The target is a glycosyltransferase from Lactiplantibacillus plantarum.

Target sequence: MVEDYSGLMSIYSKESPDLLRNAFDSILAQTILPKEFVCVLDGPIGLKLTEVVKWFKSECINRNIKIVFVKNPVNCGLGISLAEGLRACSYEYIGRFDSDDLNNPERMEVMLNYMLDCKINLNAVRTK

Starting minibinder sequence: MKKYSMIKKFKNVSEKEFEEAFKKLEKIAEKLKKEGYKNVKYFQKKIKENGKEVFKYLELSFED

Here is the predicted structure of the unmutated complex.
Amino acid sequence: MVEDYSGLMSIYSKESPDLLRNAFDSILAQTILPKEFVCVLDGPIGLKLTEVVKWFKSECINRNIKIVFVKNPVNCGLGISLAEGLRACSYEYIGRFDSDDLNNPERMEVMLNYMLDCKINLNAVRTK
Amino acid sequence: MKKYSMIKKFKNVSEKEFEEAFKKLEKIAEKLKKEGYKNVKYFQKKIKENGKEVFKYLELSFED
């Protein structure tokens, strides 16, 4: 019924650590948690952001969310970071989360319900 | 404002299957507009690496 999904976020050096923490908290409060979370670190992020990211990694491990890091040596920009992150996602359904947004608890559950209508069903072909 | 978005990634999908999925996404977007959601956006994109397609995706977003 409910499909697994990957979370995806790009983080760069100028992100606010407090906003990032709040965004991560809202992700962990989703009614349906991601099975995997891909963090793209778009260039070096400094100590304060690293501490927030390490905390989030620990929370993911505690909840059996596979955490994946994609590290760019320099800032490449949001478009490149998202494409790299999407390539790294293992699941077809992907929640893109901004590092400075609060997410309603029901966001991913609502979106999964709508997006399942885009699913391609090949069952009839297989029975031949 | 409540923001909603999701991506559906496709790998090794035929052009016909991808077009069918996009048509379904268009119908979802029209339903959302009729239900009064704001800023309803949907699109498709094909990602290429070295001139070769690697994957495709659909994206839907809207606000409440």
């Amino acid at each position: 019924m409910v499909e697994d999904y990957s979370g995806l976020m790009s983080i760069y050096s100028k992100e606010s650590p407090d906003l990032l923490r709040n965004a991560f908290d809202s992700i962990l409060a989703q009614t349906i948690l991601p099975k995997e979370f891909v963090c793209v670190l778009d260039g070096p992020i400094g100590l304060k952001l690293t501490e927030v990211v390490k905390w989030f990694k620990s929370e993911c491990i505690n909840r059996n969310i596979k955490i994946v890091f994609v590290k760019n040596p320099v800032n490449c920009g949001l478009g490149i970071s998202l494409a790299e992150g999407l390539r790294a996602c293992s699941y077809e359904y992907i929640g893109r989360f901004d590092s400075d947004d609060l997410n309603n608890p029901e966001r991913m559950e609502v979106m999964l319900n709508y997006m399942l209508d885009c699913k391609i069903n090949l069952n009839a072909v297989r029975t031949k | 404002m409540k923001k909603y978005s999701m991506i559906k990634k496709f790998k090794n999908v035929s052009e016909k299957e991808f077009e069918e999925a996009f048509k379904k996404l268009e119908k979802i977007a029209e339903k959302l507009k009729k239900e009064g959601y704001k800023n309803v956006k949907y699109f498709q994109k094909k990602i290429k690496e070295n001139g070769k397609e690697v994957f495709k995706y659909l994206e839907l977003s809207f606000e409440d």

All structures and binding effects described here are computed, not measured.

## Design 1

Problem: The binder takes Y4→A, I7→P, E17→D and K24→Q. In its first strand, Y4 hydrogen-bonds to target E106 and touches R107, V110 and M111, while I7 meets target L86 and I94. In its helix, E17 touches target I120, and K24 meets D117, C118 and K119. Is predicted binding better, worse or the same as for the starting design, our running best?

Solution: Far worse. A4 loses target E106 and V110, D17 leaves I120, and Q24 keeps only C118. P7 retains its contacts, but nearby salt bridges to target D101 and E106 disappear. The combined losses probably explain the drop.

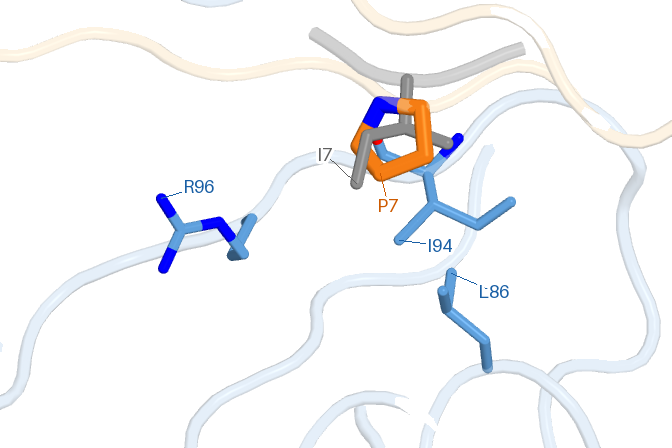
I7→P beside target L86, I94 and R96, with the old side chain gray, the new one orange and target residues blue. Only one of the repeated predictions is pictured each time, with dashes for its possible hydrogen bonds; the text goes by what most predictions agree on, which may be fewer bonds.

## Design 2

Problem: In the first strand, M6 nestles among target Y93, M108, M111, L112 and M115, and K9 hydrogen-bonds to the backbone of target L86, C89 and E92. Would M6→Y with K9→Q be preferred over the running best?

Solution: No, predicted binding is far worse. The model cannot place this binder reliably, so contacts offer no explanation. Crowding by tyrosine and loss of lysine's charge are both plausible.

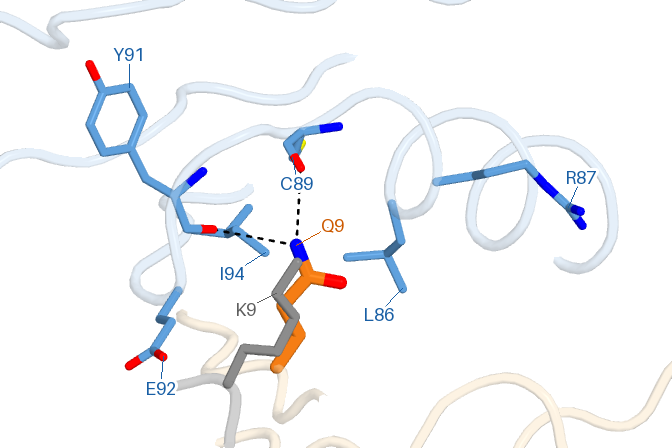
K9→Q with target L86, C89 and E92.

## Design 3

Problem: Helix residue L25 touches target C118, and third-strand F55 lies against target L86 and R87. Do L25→T and F55→W reduce the binder's hold?

Solution: Yes, the predicted hold is reduced. W55 keeps the same partners, while T25 has no lasting target contact. The smaller, polar threonine may be responsible, though tryptophan's bulk could also matter.

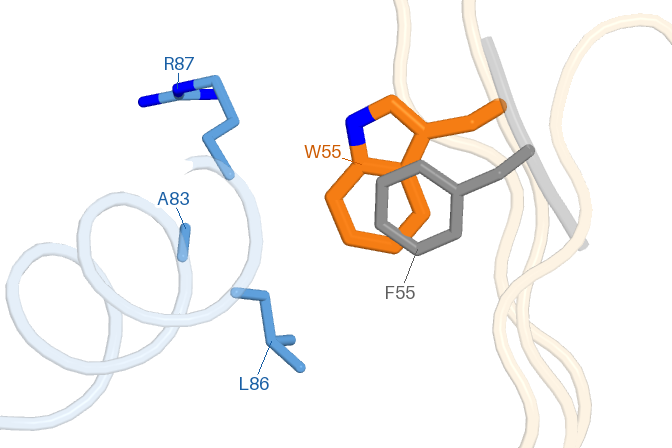
F55→W with target A83, L86 and R87.

## Design 4

Problem: Consider M6→I, E20→F, E35→L and Y37→F. M6 fills the target's hydrophobic pocket around M111. In the helix, E20 has no steady partner and E35 hydrogen-bonds to target Y114, which loop residue Y37 grazes. Is binding better, worse or the same?

Solution: About the same, by prediction. I6 keeps methionine's partners, suggesting that another aliphatic side chain fits. F20 stays unengaged, L35 loses the hydrogen bond and F37 reaches target V125.

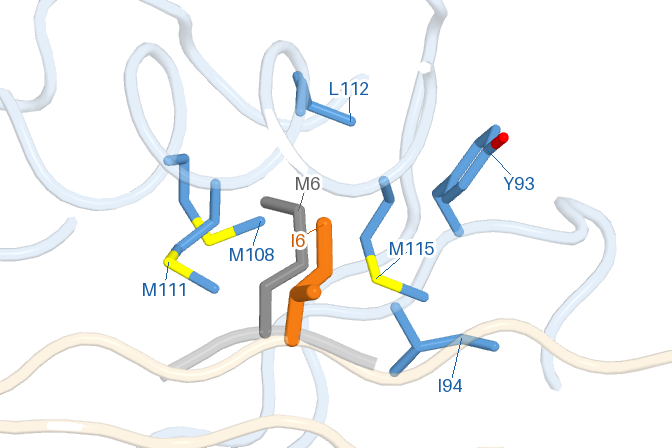
M6→I with target Y93, M108, M111, L112 and M115.

## Design 5

Problem: S5 hydrogen-bonds to target R107, I7 touches target L86 and I94, K9 bonds to the target backbone, and third-strand Y57 rests on target L86. Would S5→Y, I7→V, K9→M and Y57→I together be preferred?

Solution: No, the running best is predicted to bind far better. Y5 trades the bonds to target R107 for contact with R96. M9 cannot bond to L86 and C89, and V7 and I57 both retreat from L86. Lost polar anchors are a likely cause.

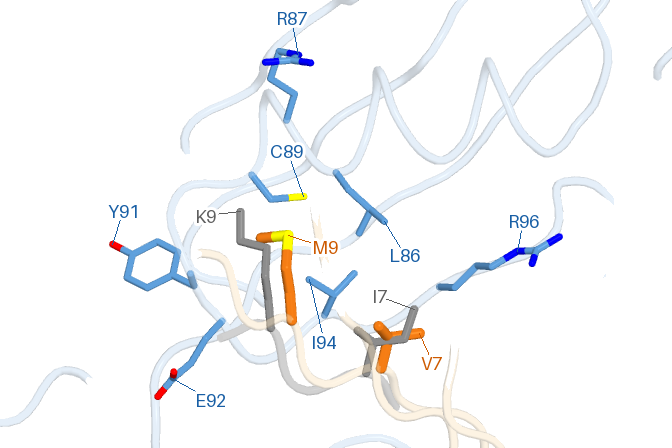
K9→M and I7→V with target L86, C89, E92 and I94.

## Design 6

Problem: First-strand K2 forms a salt bridge with target E106, and K9 bonds to target L86 and C89. Helix residues I28 and E35 both meet target Y114. Do K2→P, K9→L, I28→T and E35→P loosen the hold?

Solution: Yes, the modelled hold is weaker. The salt bridge and lysine's side-chain hydrogen bonds vanish, T28 only brushes Y114, and P35 loses it. Proline may also disturb the helix, so no single cause stands out.

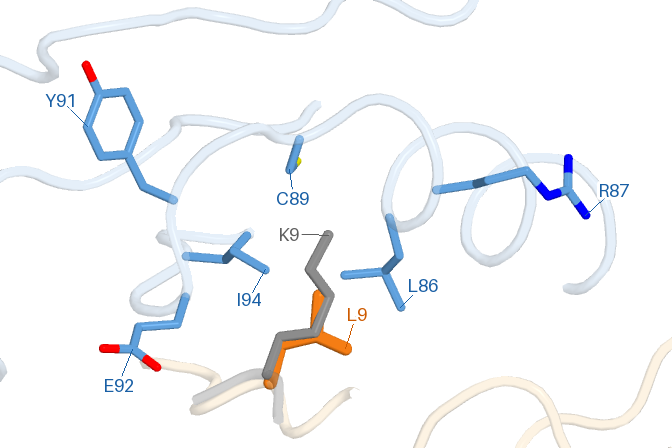
K9→L with target L86, C89 and E92.

## Design 7

Problem: S5 bonds to target R107. First-strand K8 forms a salt bridge with target E92 and touches Y93 and C118. With S5→V and K8→E, is binding better, worse or the same?

Solution: Far worse, the model predicts. V5 keeps only a backbone bond to R107, and E8 puts a negative charge beside E92. Repulsion probably compounds the loss of serine's hydroxyl.

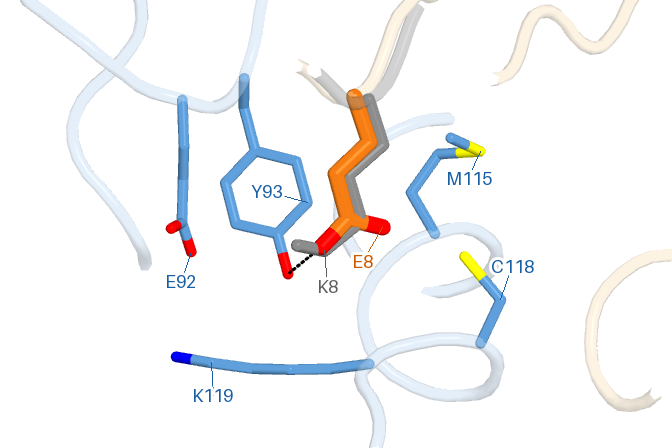
K8→E with target E92, Y93 and C118.

## Design 8

Problem: K8 pairs with target E92, K9 bonds to the target backbone, E17 touches target I120, and Y57 rests on target L86. Would K8→I, K9→R, E17→Q and Y57→R be preferred?

Solution: No, they are expected to bind about as well as the running best. I8 gives up the salt bridge but reaches target M115. R9 preserves lysine's hydrogen bonds and adds target Y91, suggesting that either positive donor suits this site. Q17 disengages, and R57 still touches L86.

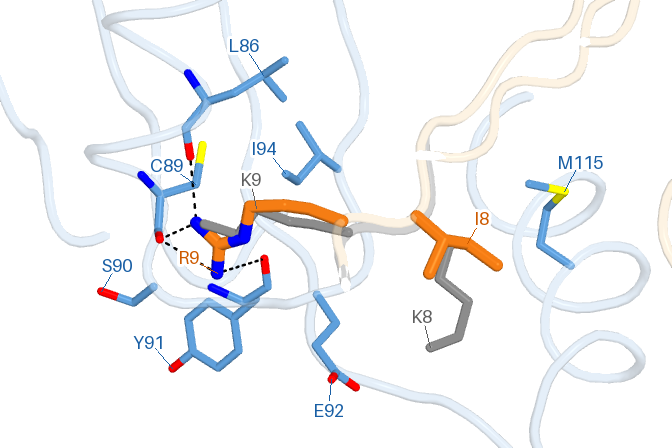
K9→R and K8→I with target L86, C89, Y91, E92 and M115.

## Design 9

Problem: I7 touches target L86 and I94, K8 pairs with target E92, E35 bonds to target Y114, and third-strand L60 meets target M111 and M115. Do I7→L, K8→R, E35→Q and L60→F reduce the hold?

Solution: No, the predicted hold is little changed. L7 keeps its backbone bond to I94, and R8 keeps the salt bridge. Q35 loses Y114 while F60 gains it. The main interactions survive, which probably explains the tie.

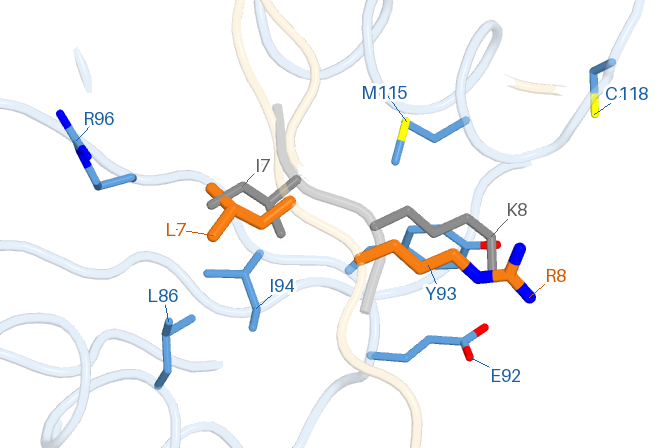
I7→L and K8→R with target L86, E92, Y93 and I94.

## Design 10

Problem: M6 occupies the target's hydrophobic pocket, and Y37 grazes target Y114. With M6→W and Y37→L, is binding better, worse or the same?

Solution: Far worse in the prediction. W6 touches only target M111 and M115, L37 makes no steady contact, and binder L60 loses M111. Tryptophan seems too large to settle into the pocket, though it is not tested alone.

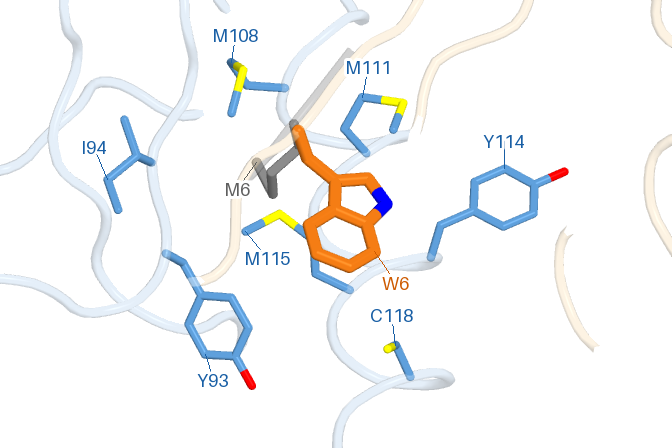
M6→W with target Y93, M108, M111 and M115.

## Design 11

Problem: In the helix, K16 has no steady target partner and L32 leans on target Y114. Would K16→E with L32→A be preferred?

Solution: Yes, it is predicted to bind better and becomes the running best, so both substitutions carry forward. E16 stays unengaged and A32 still touches Y114. Binder K31 and Y37 now settle against Y114, and K31 forms a salt bridge with target D117. Alanine may make room for them, although E16 could also contribute.

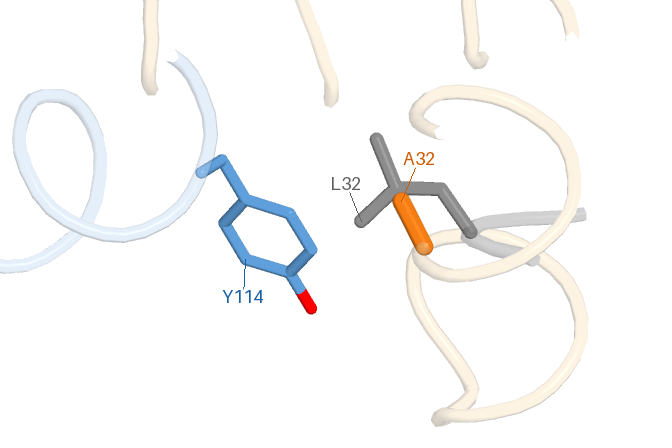
L32→A with target Y114.

## Design 12

Problem: In the new running best, neither E17 nor E20 in the helix has a steady target contact. Do E17→Q and E20→T reduce the hold?

Solution: No, the computed hold is about the same. Q17 skims target I120 and L122, and T20 stays free. Small gains at target C118 and L122 may offset the loss of binder K31's salt bridge.

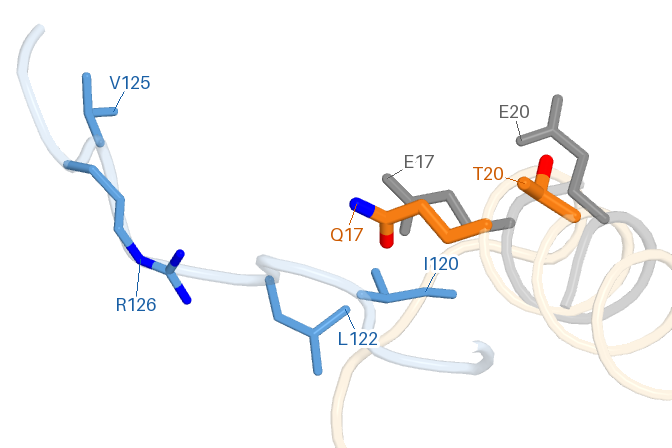
E17→Q and E20→T with target I120, L122 and V125.

## Design 13

Problem: E17 has no steady partner, and second-strand E49 forms a salt bridge with target R87. With E17→Q and E49→K, is binding better, worse or the same?

Solution: The prediction is about the same. Q17 again skims the target, while K49 places like charges together at R87. This salt bridge appears to matter little, perhaps because the flexible side chains can turn toward water.

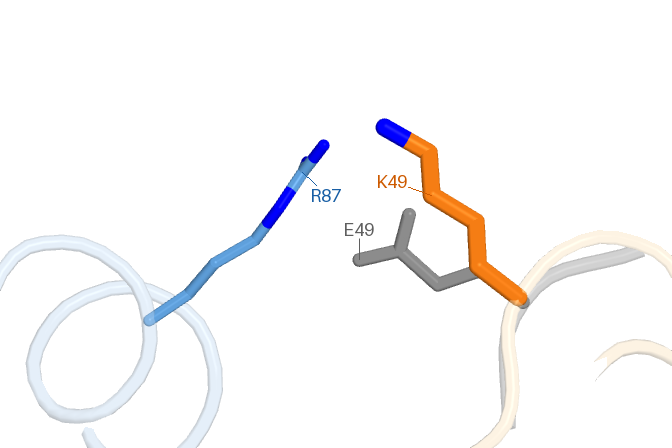
E49→K with target R87.

## Design 14

Problem: K2 pairs with target E106, M6 sits in the pocket, I7 touches target L86 and I94, and F55 meets target L86 and R87. Would K2→L, M6→F, I7→L and F55→L be preferred?

Solution: No, modelled binding is far worse. L2 loses the salt bridge, F6 loses target L112, L7 shifts from L86 toward R96, and L55 loses R87. Since L7 is tolerated in design 9, the others are likelier causes, especially another aromatic ring at position 6.

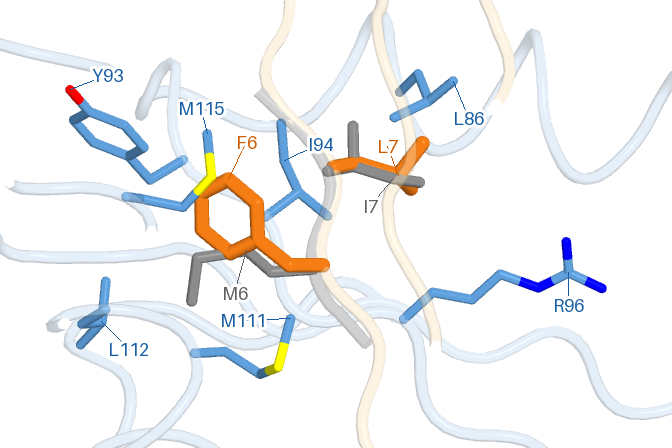
M6→F and I7→L with target L86, Y93, I94, M111 and L112.

## Design 15

Problem: I7 touches target L86 and I94, K8 pairs with target E92, E17 is unengaged, and K24 now touches target N121. Do I7→T, K8→L, E17→Q and K24→R reduce the hold?

Solution: No, the predicted hold becomes firmer, and all these substitutions join the running best. T7 keeps the backbone bond to I94. L8 spreads across target E92, Y93, M115, C118 and K119. R24 hydrogen-bonds to the backbone of target C118 and I120, and Q17 to that of V125, while binder E20 and A21 meet target L122. Q17 brings no gain in earlier designs, so L8 and R24 may help draw this target segment against the helix.

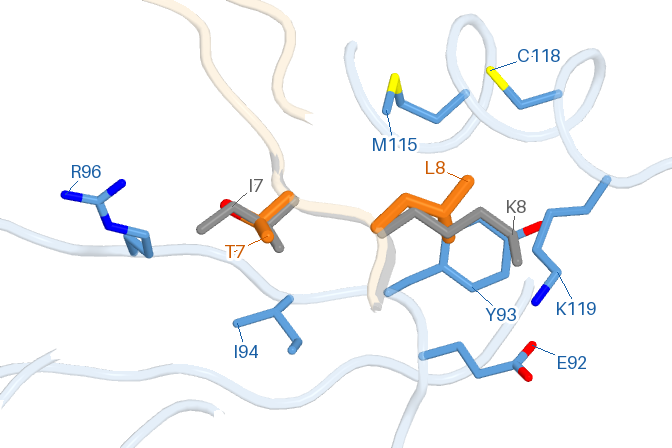
K8→L and I7→T with target E92, Y93, I94, M115 and C118.

## Design 16

Problem: Helix residue A21 touches target L122, and third-strand E59 forms a salt bridge with target R96. With A21→Q and E59→K, is binding better, worse or the same?

Solution: Worse, as computed. Q21 meets target V125 instead of L122, binder E20 loses both, and K59 faces R96 with a like charge. Crowding, repulsion or both could be responsible.

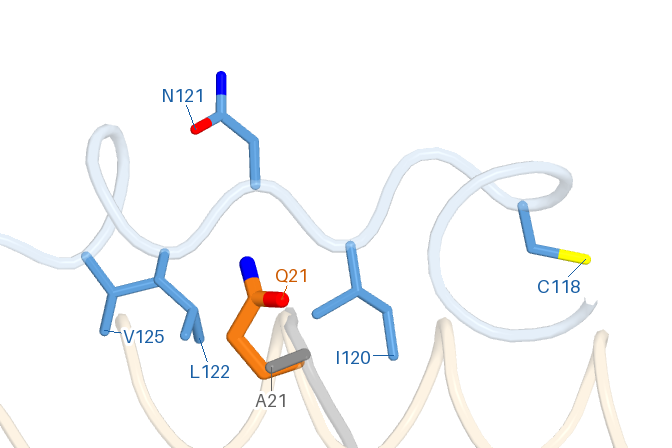
A21→Q with target L122 and V125.

## What the target wants

Design 15 is the overall best and is predicted to bind better than the start. It carries I7→T, K8→L, K16→E, E17→Q, K24→R and L32→A.

Final sequence: MKKYSMTLKFKNVSEEQFEEAFKRLEKIAEKAKKEGYKNVKYFQKKIKENGKEVFKYLELSFED

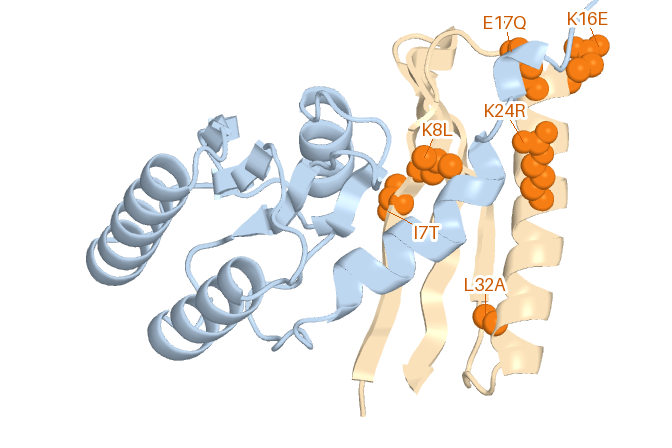
The final complex, with the target pale blue, the binder pale orange and side chains that differ from the start as orange spheres.

Because substitutions come in groups, preferences at single positions are inferences. The predictions favor a first strand that pairs with the target backbone at E92 and I94. Binder position 6 suits methionine or isoleucine in the pocket around target M111, and position 9 suits lysine or arginine for bonding to the target backbone. Position 8 accepts a positive or aliphatic side chain, with leucine in the best design. Binder K2, Y4 and S5 are worth keeping for target E106 and R107, as is F55 for target L86 and R87.

Along the binder's helix, the predictions favor alanine at 21 and 32, hydrophobic L25 and I28 near target C118 and Y114, and hydrogen-bond donors at 17 and 24. They disfavor aromatic rings at position 6, uncharged residues at 9, a negative charge at 8, and possibly a positive charge at 59.